Reading a nanobody interface on a Lotus japonicus SKP1 protein

An aspartate supplies the only acidic side chain in a largely helical patch of the SKP1 component POZ domain-containing protein from Lotus japonicus. That patch is the site for a 118-residue nanobody. Every structure and change in binding described here is computed, not measured.

Target sequence: MASPSLSKEMKAVEIFIDDDDKAFIIPLPEVSSQDLVKIIEYCKQRRTAANAKDFDAEFAKALNNKELLSLIAAANYLNMADLLDLLSQCIVDRV

Starting nanobody: QVQLVESGGGLVRPGGSLRLSCAASGSIVDFVIMGWYRQAPGKQRELVARIVFENHTDYADSVKGRFTISRDNAKNAVYLQMNSLKPEDTAVYYCNAIGSDVSGEEYWGQGTQVTVSS

Backbone model:
């Protein structure tokens, strides 16, 4: 007997709340919670960084290849073009 | 193992067009990033165009507006449409891909010659 469908609709929502320390975590089947947490922290910290370019470099440098590829998939799903550029260049440079 | 196979190179006059193709032989690997690099004699290999998944593209300044990278996921192939070719575009063109495997494995093709000559 087939299991009941888990087809309860979940909206894929990009949530970056200005001036709010709270992070909304909405289930995104295409994005792991680990990746979503990293993306939220990236967005929050980048907004207040003294030098966005230096921040981007340190963020990407701290990721291993598995984390990079996972975040690339997440950034692509969320249509985050600038983050996708950053991460894509990083993995390409590592060979 | 996966091998990338380029085709479509050749001799063309300035102002002409060529379309390069690259397909993975025996591939069951999902490619995250595919791209084209070129190397002219006496020069270092340089990026020409890159596509991440299906839509996110990046081009060298020297080819913007003339070259278009595109991808066909059903055929696991990447293409480079090269228009308004110049003698400076003469090089060996290499297909490159990065897989979604654990280590992010990089694959290179053998190269295809493009010669733009009067």
């Amino acid at each position: 007997m087939a299991s009941p469908s888990l087809s309860k609709e979940m909206k894929a929502v990009e949530i970056f709340i200005d001036d709010d320390d709270k992070a909304f975590i909405i289930p995104l089947p295409e994005v792991s919670s680990q990746d979503l947490v990293k993306i939220i922290e990236y967005c929050k910290q980048r907004r207040t960084a003294a030098n966005a370019k230096d921040f981007d470099a340190e963020f990407a440098k701290a990721l291993n290849n598995k984390e990079l590829l996972s975040l690339i998939a997440a950034a692509n799903y969320l249509n985050m073009a600038d983050l996708l550029d950053l991460l894509s260049q990083c993995i390409v440079d590592r060979v | 193992q996966v091998q990338l196979v380029e085709s479509g190179g050749g001799l063309v006059r300035p102002g002409g067009s060529l379309r390069l193709s690259c397909a993975a032989s025996g591939s069951i690997v999902d490619f995250v990033i595919m791209g084209w690099y070129r190397q002219a004699p006496g020069k270092q290999r340089e990026l020409v165009a890159r596509i991440v998944f299906e839509n996110h593209t990046d081009y060298a300044d020297s080819v913007k507006g003339r070259f278009t990278i595109s991808r066909d996921n059903a055929k696991n192939a990447v293409y480079l449409q090269m228009n308004s070719l110049k003698p400076e575009d003469t090089a060996v063109y290499y297909c490159n891909a990065i897989g979604s495997d654990v280590s992010g494995e990089e694959y290179w093709g053998q190269g295809t010659q493009v010669t733009v000559s009067s």

Numbering runs sequentially along each chain, not by an antibody scheme. Residues named from N65 to V95, including that aspartate, D85, belong to the target; all others belong to the nanobody. Each variant is made from the current lead and compared with it, beginning with the starting design.

In CDR2, R50 hydrogen-bonds to the target's Q89, while H56 rests against A81, L84 and D85 and hydrogen-bonds to D85. What do R50D and H56N do together?

Prediction: The variant is predicted to bind far more weakly, and the model cannot place it reliably. Both shorter side chains may fall out of reach of their partners, and D50 could add negative charge near D85.

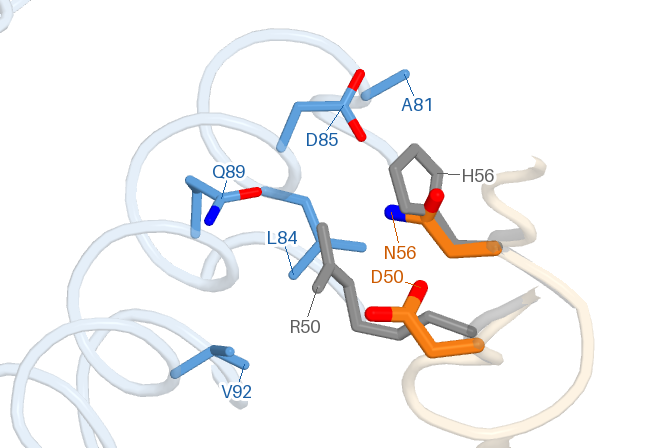
H56N and R50D overlaid on the lead's pose near target A81, L84, D85 and Q89, with old side chains gray, new ones orange and target residues blue. Only one of the repeated predictions is pictured each time, with dashes for its possible hydrogen bonds; the text follows the consensus of the predictions, so the two can differ.

I33 in CDR1 lies against the target's S88, and I98 in CDR3 against I91 and V92. How does the nanobody fare with I33N and I98T?

Prediction: These mutations are computed to be strongly unfavorable, leaving no dependable pose. Polar side chains probably make a poor cover for this nonpolar stretch of helix, though the loss cannot be assigned to either alone.

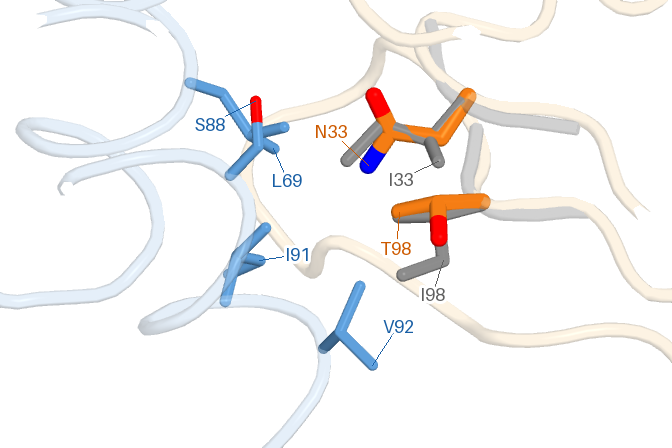
I33N and I98T overlaid on the lead's pose, with target L69, S88, I91 and V92.

What if I33, on the target's S88, becomes leucine while R50, the partner of Q89, becomes serine, giving I33L and R50S?

Prediction: The pair is expected to hurt, and the binding geometry becomes uncertain. Serine is probably too short to replace arginine's hydrogen bond, and leucine branches differently from isoleucine. Either could matter.

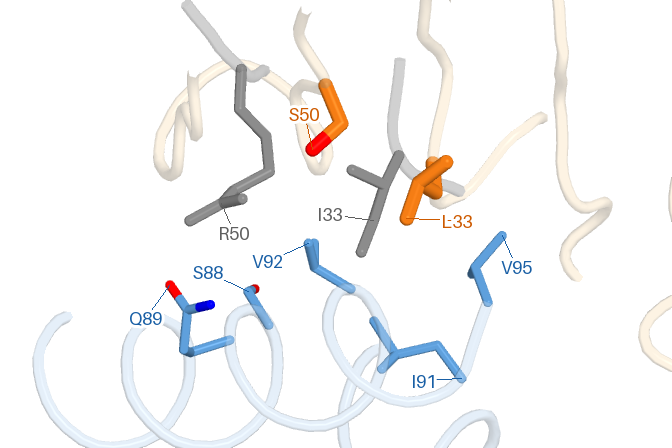
I33L and R50S beside target S88, Q89, I91 and V92.

In CDR3, S100 only grazes the target's L69, and E106 only grazes V95. What follows from S100I and E106Y?

Prediction: By the model, this variant is much less likely to bind. It has no trustworthy pose, and the faint original contacts do not explain why. Larger side chains might disturb the loop's shape.

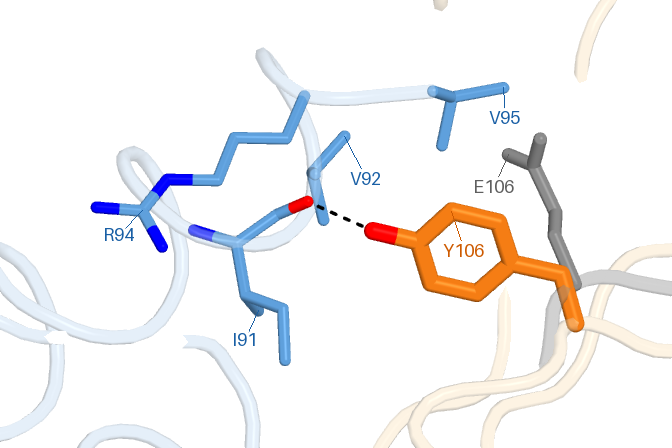
E106Y with target I91, V92, R94 and V95.

V32 in CDR1 sits against the target's L69, and V102 in CDR3 brushes K66. What is the effect of V32H with V102L?

Prediction: The mutations are predicted to be harmless but bring no gain, so they are not kept. H32 makes no consistent contact, and L102 still just brushes K66. The valine's contact with L69 appears dispensable in this design.

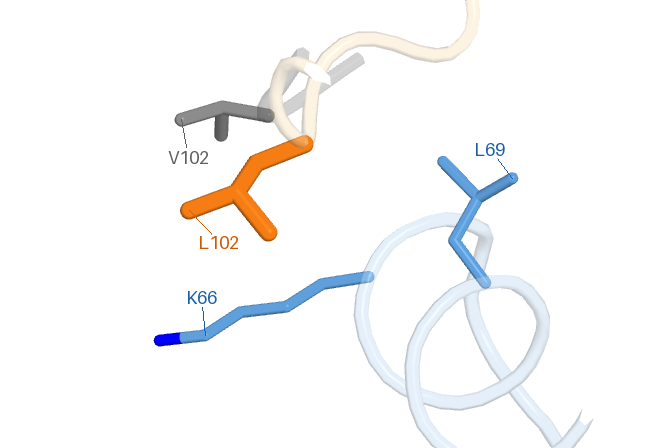
V102L near target K66 and L69.

G99 in CDR3 is barely in contact with the target's L69. How does G99Y change things?

Prediction: This single mutation is predicted to be very harmful, and no convincing complex emerges. Glycine fits tight spaces and allows unusual backbone angles, so the loop may need one of those properties here.

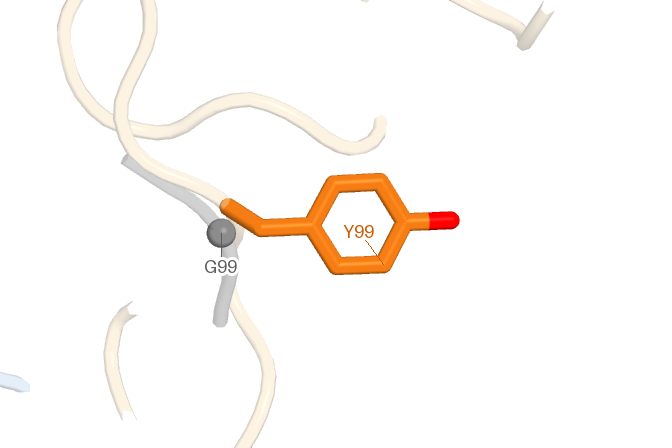
G99Y, with no target residue close enough to be drawn.

The starting design is still the lead, with V102 at the edge of the target's K66 and E106 at the edge of V95. What comes of V102E and E106Q?

Prediction: The variant is predicted to bind more tightly and becomes the current lead. E102 meets K66 in a salt bridge, while Q106 lies against V92 and hydrogen-bonds to its backbone. Elsewhere, Y37 reaches V92, R50 settles against S88 and Q89, and V32 leaves L69. Glutamine can donate a hydrogen bond where glutamate cannot, which may help, but the two mutations share the credit.

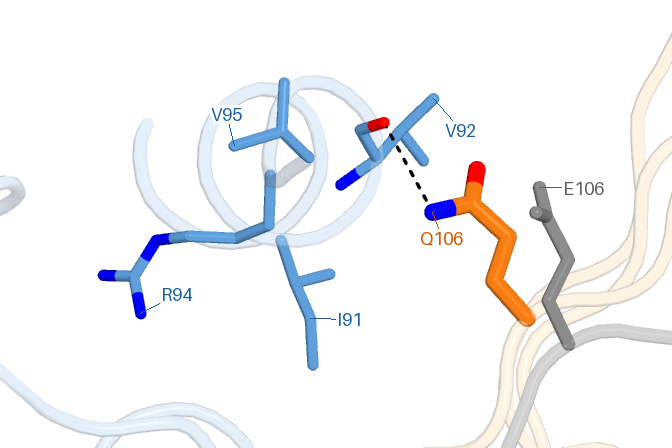
E106Q alongside target I91, V92, R94 and V95.

V52 in CDR2 nestles against the target's L84. What does V52Y do at this hydrophobic contact?

Prediction: Binding is predicted to be much weaker, with no reliable placement of the nanobody. A space that suits valine is probably too tight for a tyrosine ring.

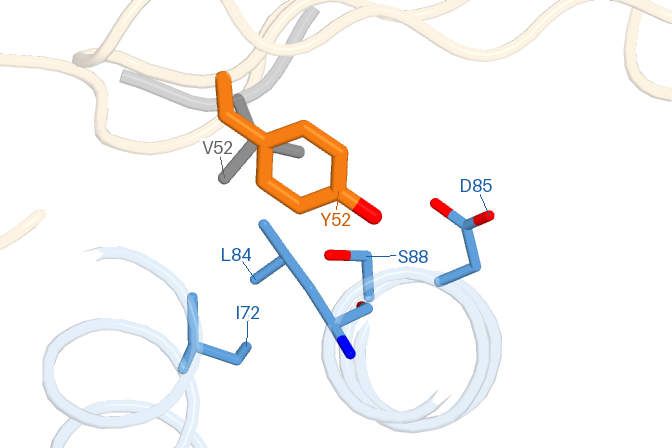
V52Y overlaid on the lead's pose, with target I72, L84, D85 and S88.

Also in CDR2, F53 covers the target's I72, A73 and N76, and D58 lies against the like-charged D85. How do F53L and D58N turn out?

Prediction: Together they are computed to be favorable, and both pass into the current lead. L53 keeps I72 and N76 but gives up A73, and N58 hydrogen-bonds to D85. V32 returns to L69 and I33 reaches V92, while the packing recently gained by Y37 and R50 disappears. Trading a like charge for a hydrogen bond is a plausible benefit, though this pair does not isolate it.

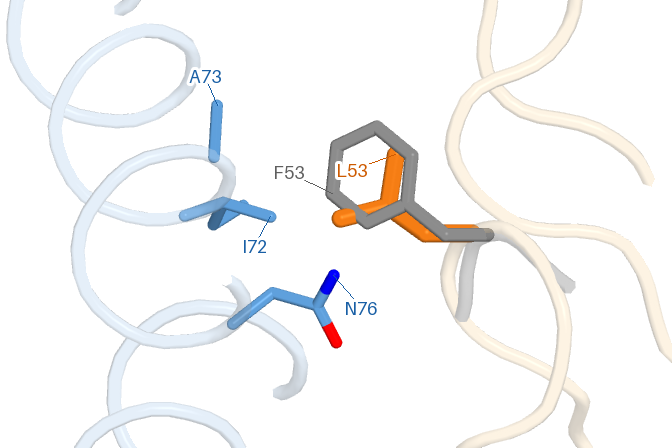
F53L against target I72, A73 and N76.

G104 in CDR3 skims the target's L69, I91 and V95. What happens with G104L?

Prediction: The mutation is expected to help, and the variant takes over as the current lead. L104 presses against N65, L69, I91 and R94, probably filling a partly hydrophobic space that glycine leaves empty. Around it, V32 gains I91, I33 shifts from V92 to I91, and V52 moves from L84 to I72. The backbone hydrogen bond from S103 to N65 is lost.

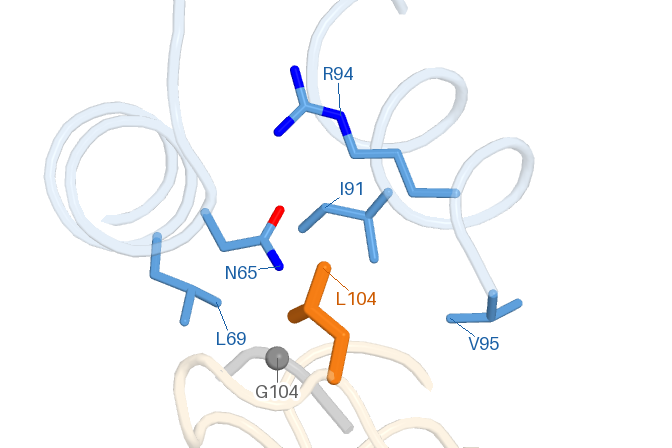
G104L among target N65, L69, I91, R94 and V95.

I33 now rests on the target's S88 and I91. What does I33Q do on its own?

Prediction: The variant is less likely to bind, by the model. Q33 makes only glancing contact with S88, I91 and V92, and V52 slips from I72 back to L84. A flexible polar side chain seems to fit this surface less snugly than isoleucine.

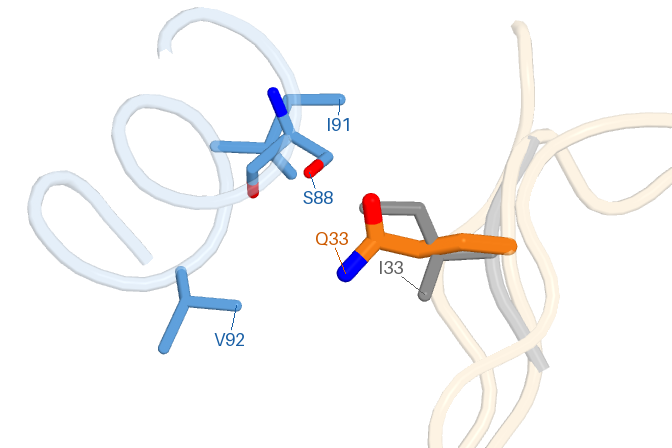
I33Q with target S88, I91 and V92.

N58 hydrogen-bonds to the target's D85, and D101 in CDR3 brushes L69. Where do N58D and D101Q leave the design?

Prediction: Binding is predicted to be about the same, and the lead stands. D58 holds no consistent contact, and Q101 remains marginal to L69. Unless the mutations offset each other, the N58 hydrogen bond matters less here than its chemistry suggests.

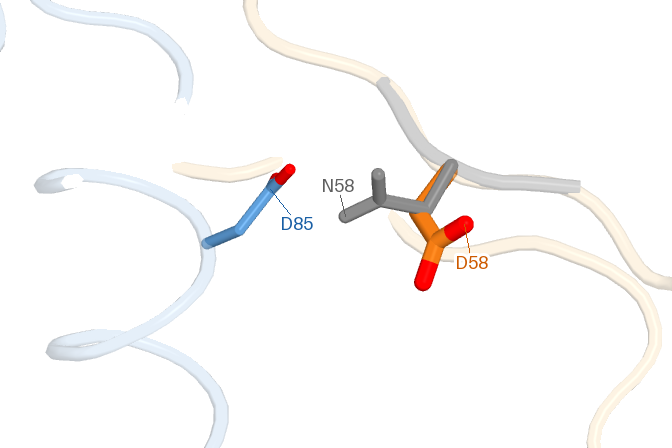
N58D near target D85.

In the current lead, E102 lies against the target's N65 and hydrogen-bonds to it through the backbone, while E105 has no stable partner. What is the result of E102V and E105D?

Prediction: The pair is computed to be neutral and is not carried forward. V102 keeps the backbone hydrogen bond and leans on K66, and D105 stays unengaged. A backbone bond needs no particular side chain, and the earlier salt bridge is already absent from the lead, which may explain the tolerance.

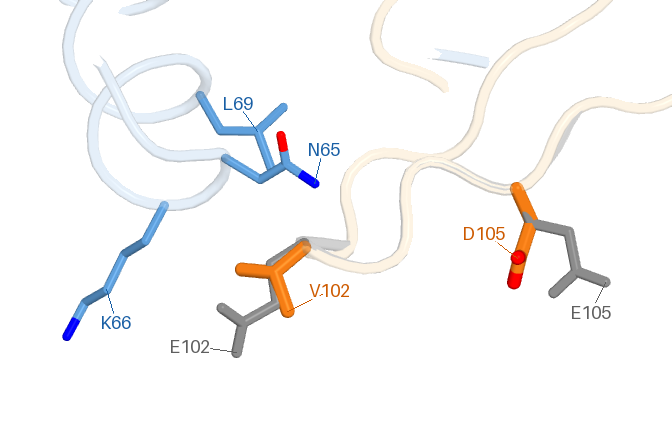
E102V and E105D with target N65, K66 and L69.

L104 contacts the target's N65, L69, I91 and R94. How does its isomer compare, in L104I?

Prediction: The swap is expected neither to help nor to hurt, so leucine stays. I104 keeps N65, L69 and R94 and trades I91 for V95. V32 loses I91, and V52 moves from I72 to L84. Nonpolar bulk seems to count for more here than the exact branching.

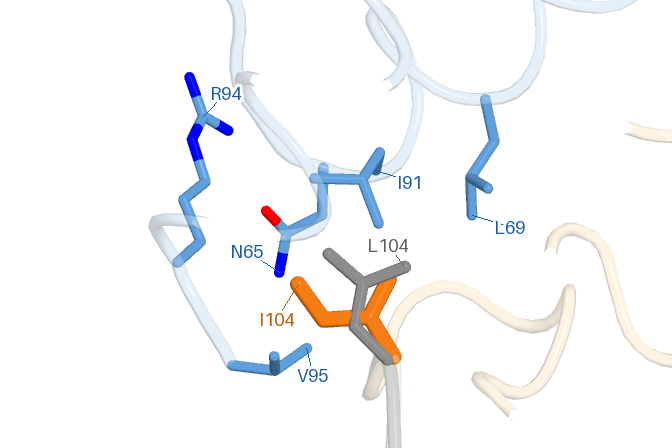
L104I among target N65, L69, I91, R94 and V95.

N58 bonds to the target's D85, and Q106 now rests on V95. What do N58R and Q106F bring?

Prediction: This variant is predicted to bind more weakly. R58 hydrogen-bonds to Q89 instead of D85, and F106 stays on V95. I98 loses V95, V32 loses I91, and V52 exchanges I72 for L84. The ring may displace I98 from V95, although the arginine could also contribute.

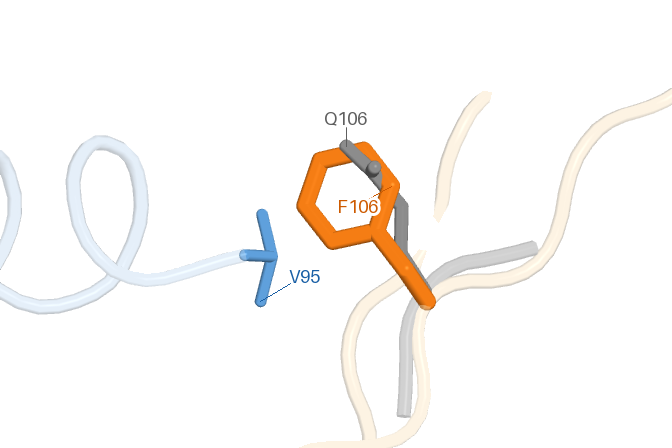
Q106F beside target V95.

L53 currently lies against the target's N76. What difference does L53Y make?

Prediction: The mutation is predicted to be harmless, with no advantage over the lead. Y53 spreads across I72, A73 and N76, much as the original phenylalanine does, while V32 loses L69. The position seems to have room for a ring, but broader contact need not mean tighter predicted binding.

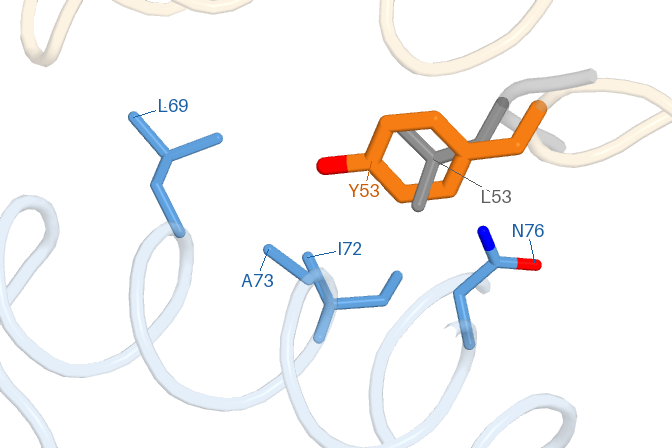
L53Y with target L69, I72, A73 and N76.

With N58 hydrogen-bonded to the target's D85 and E105 lacking a steady partner, what do N58R and E105R do?

Prediction: Binding is computed to be essentially unchanged, and the lead is retained. R58 forms a salt bridge with D85, while R105 finds no lasting contact. The cost of ordering a long side chain and stripping its water may cancel the attraction. This tolerance of R58 also points, tentatively, to Q106F as the cause of the earlier loss.

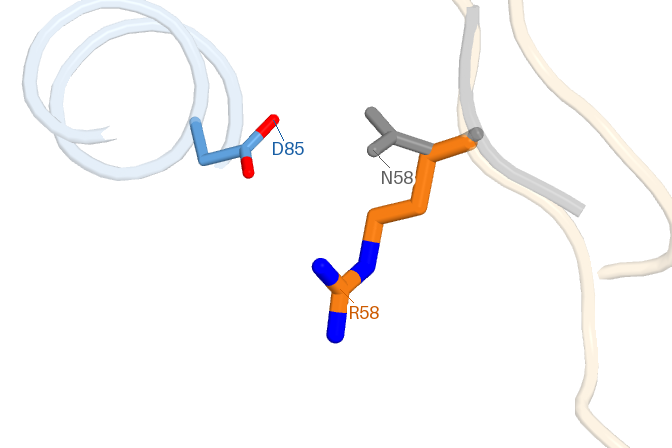
N58R next to target D85.

The best design overall carries F53L, D58N, V102E, G104L and E106Q. It is predicted to bind far more tightly than the starting nanobody, and the model is confident in its interface.

Final nanobody: QVQLVESGGGLVRPGGSLRLSCAASGSIVDFVIMGWYRQAPGKQRELVARIVLENHTNYADSVKGRFTISRDNAKNAVYLQMNSLKPEDTAVYYCNAIGSDESLEQYWGQGTQVTVSS

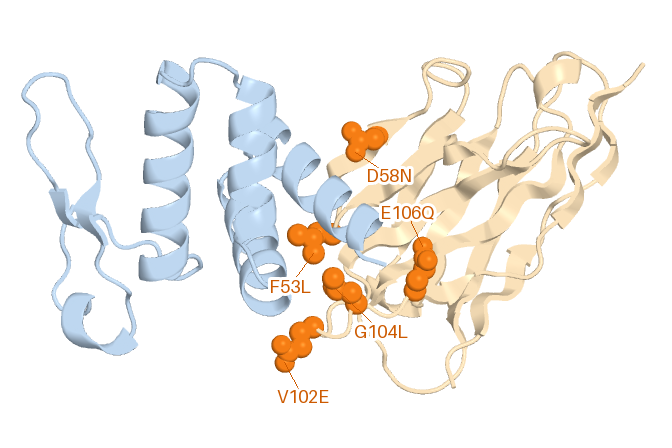
The whole final complex, with the target pale blue, the nanobody pale orange and side chains that differ from the start as orange spheres.

The predictions favor aliphatic side chains over the target's hydrophobic surface of L69, I72, I91, V92 and V95, supplied by the nanobody's V32, I33, V52, I98 and L104. The clearest single gain comes from filling position 104, where leucine and isoleucine serve about equally. Isoleucine is favored over glutamine at 33, while 53 accepts leucine or tyrosine against the target's N76.

On the polar side, the predictions favor keeping R50 for the target's Q89 and H56 for D85, although both are only ever changed in pairs. N58 and E102 add hydrogen bonds but appear replaceable, and a salt bridge from 58 to D85 shows no clear benefit. Q106, against V95, is the favored choice at its position.

The predictions argue against tyrosine at 52 or 99 and, less certainly, against rings at 106, the S100I mutation that accompanies one of them, and polar replacements at 33 and 98 together. They favor added bulk where the target leaves space, as it seems to at 104, with compact residues kept at 52 and 99.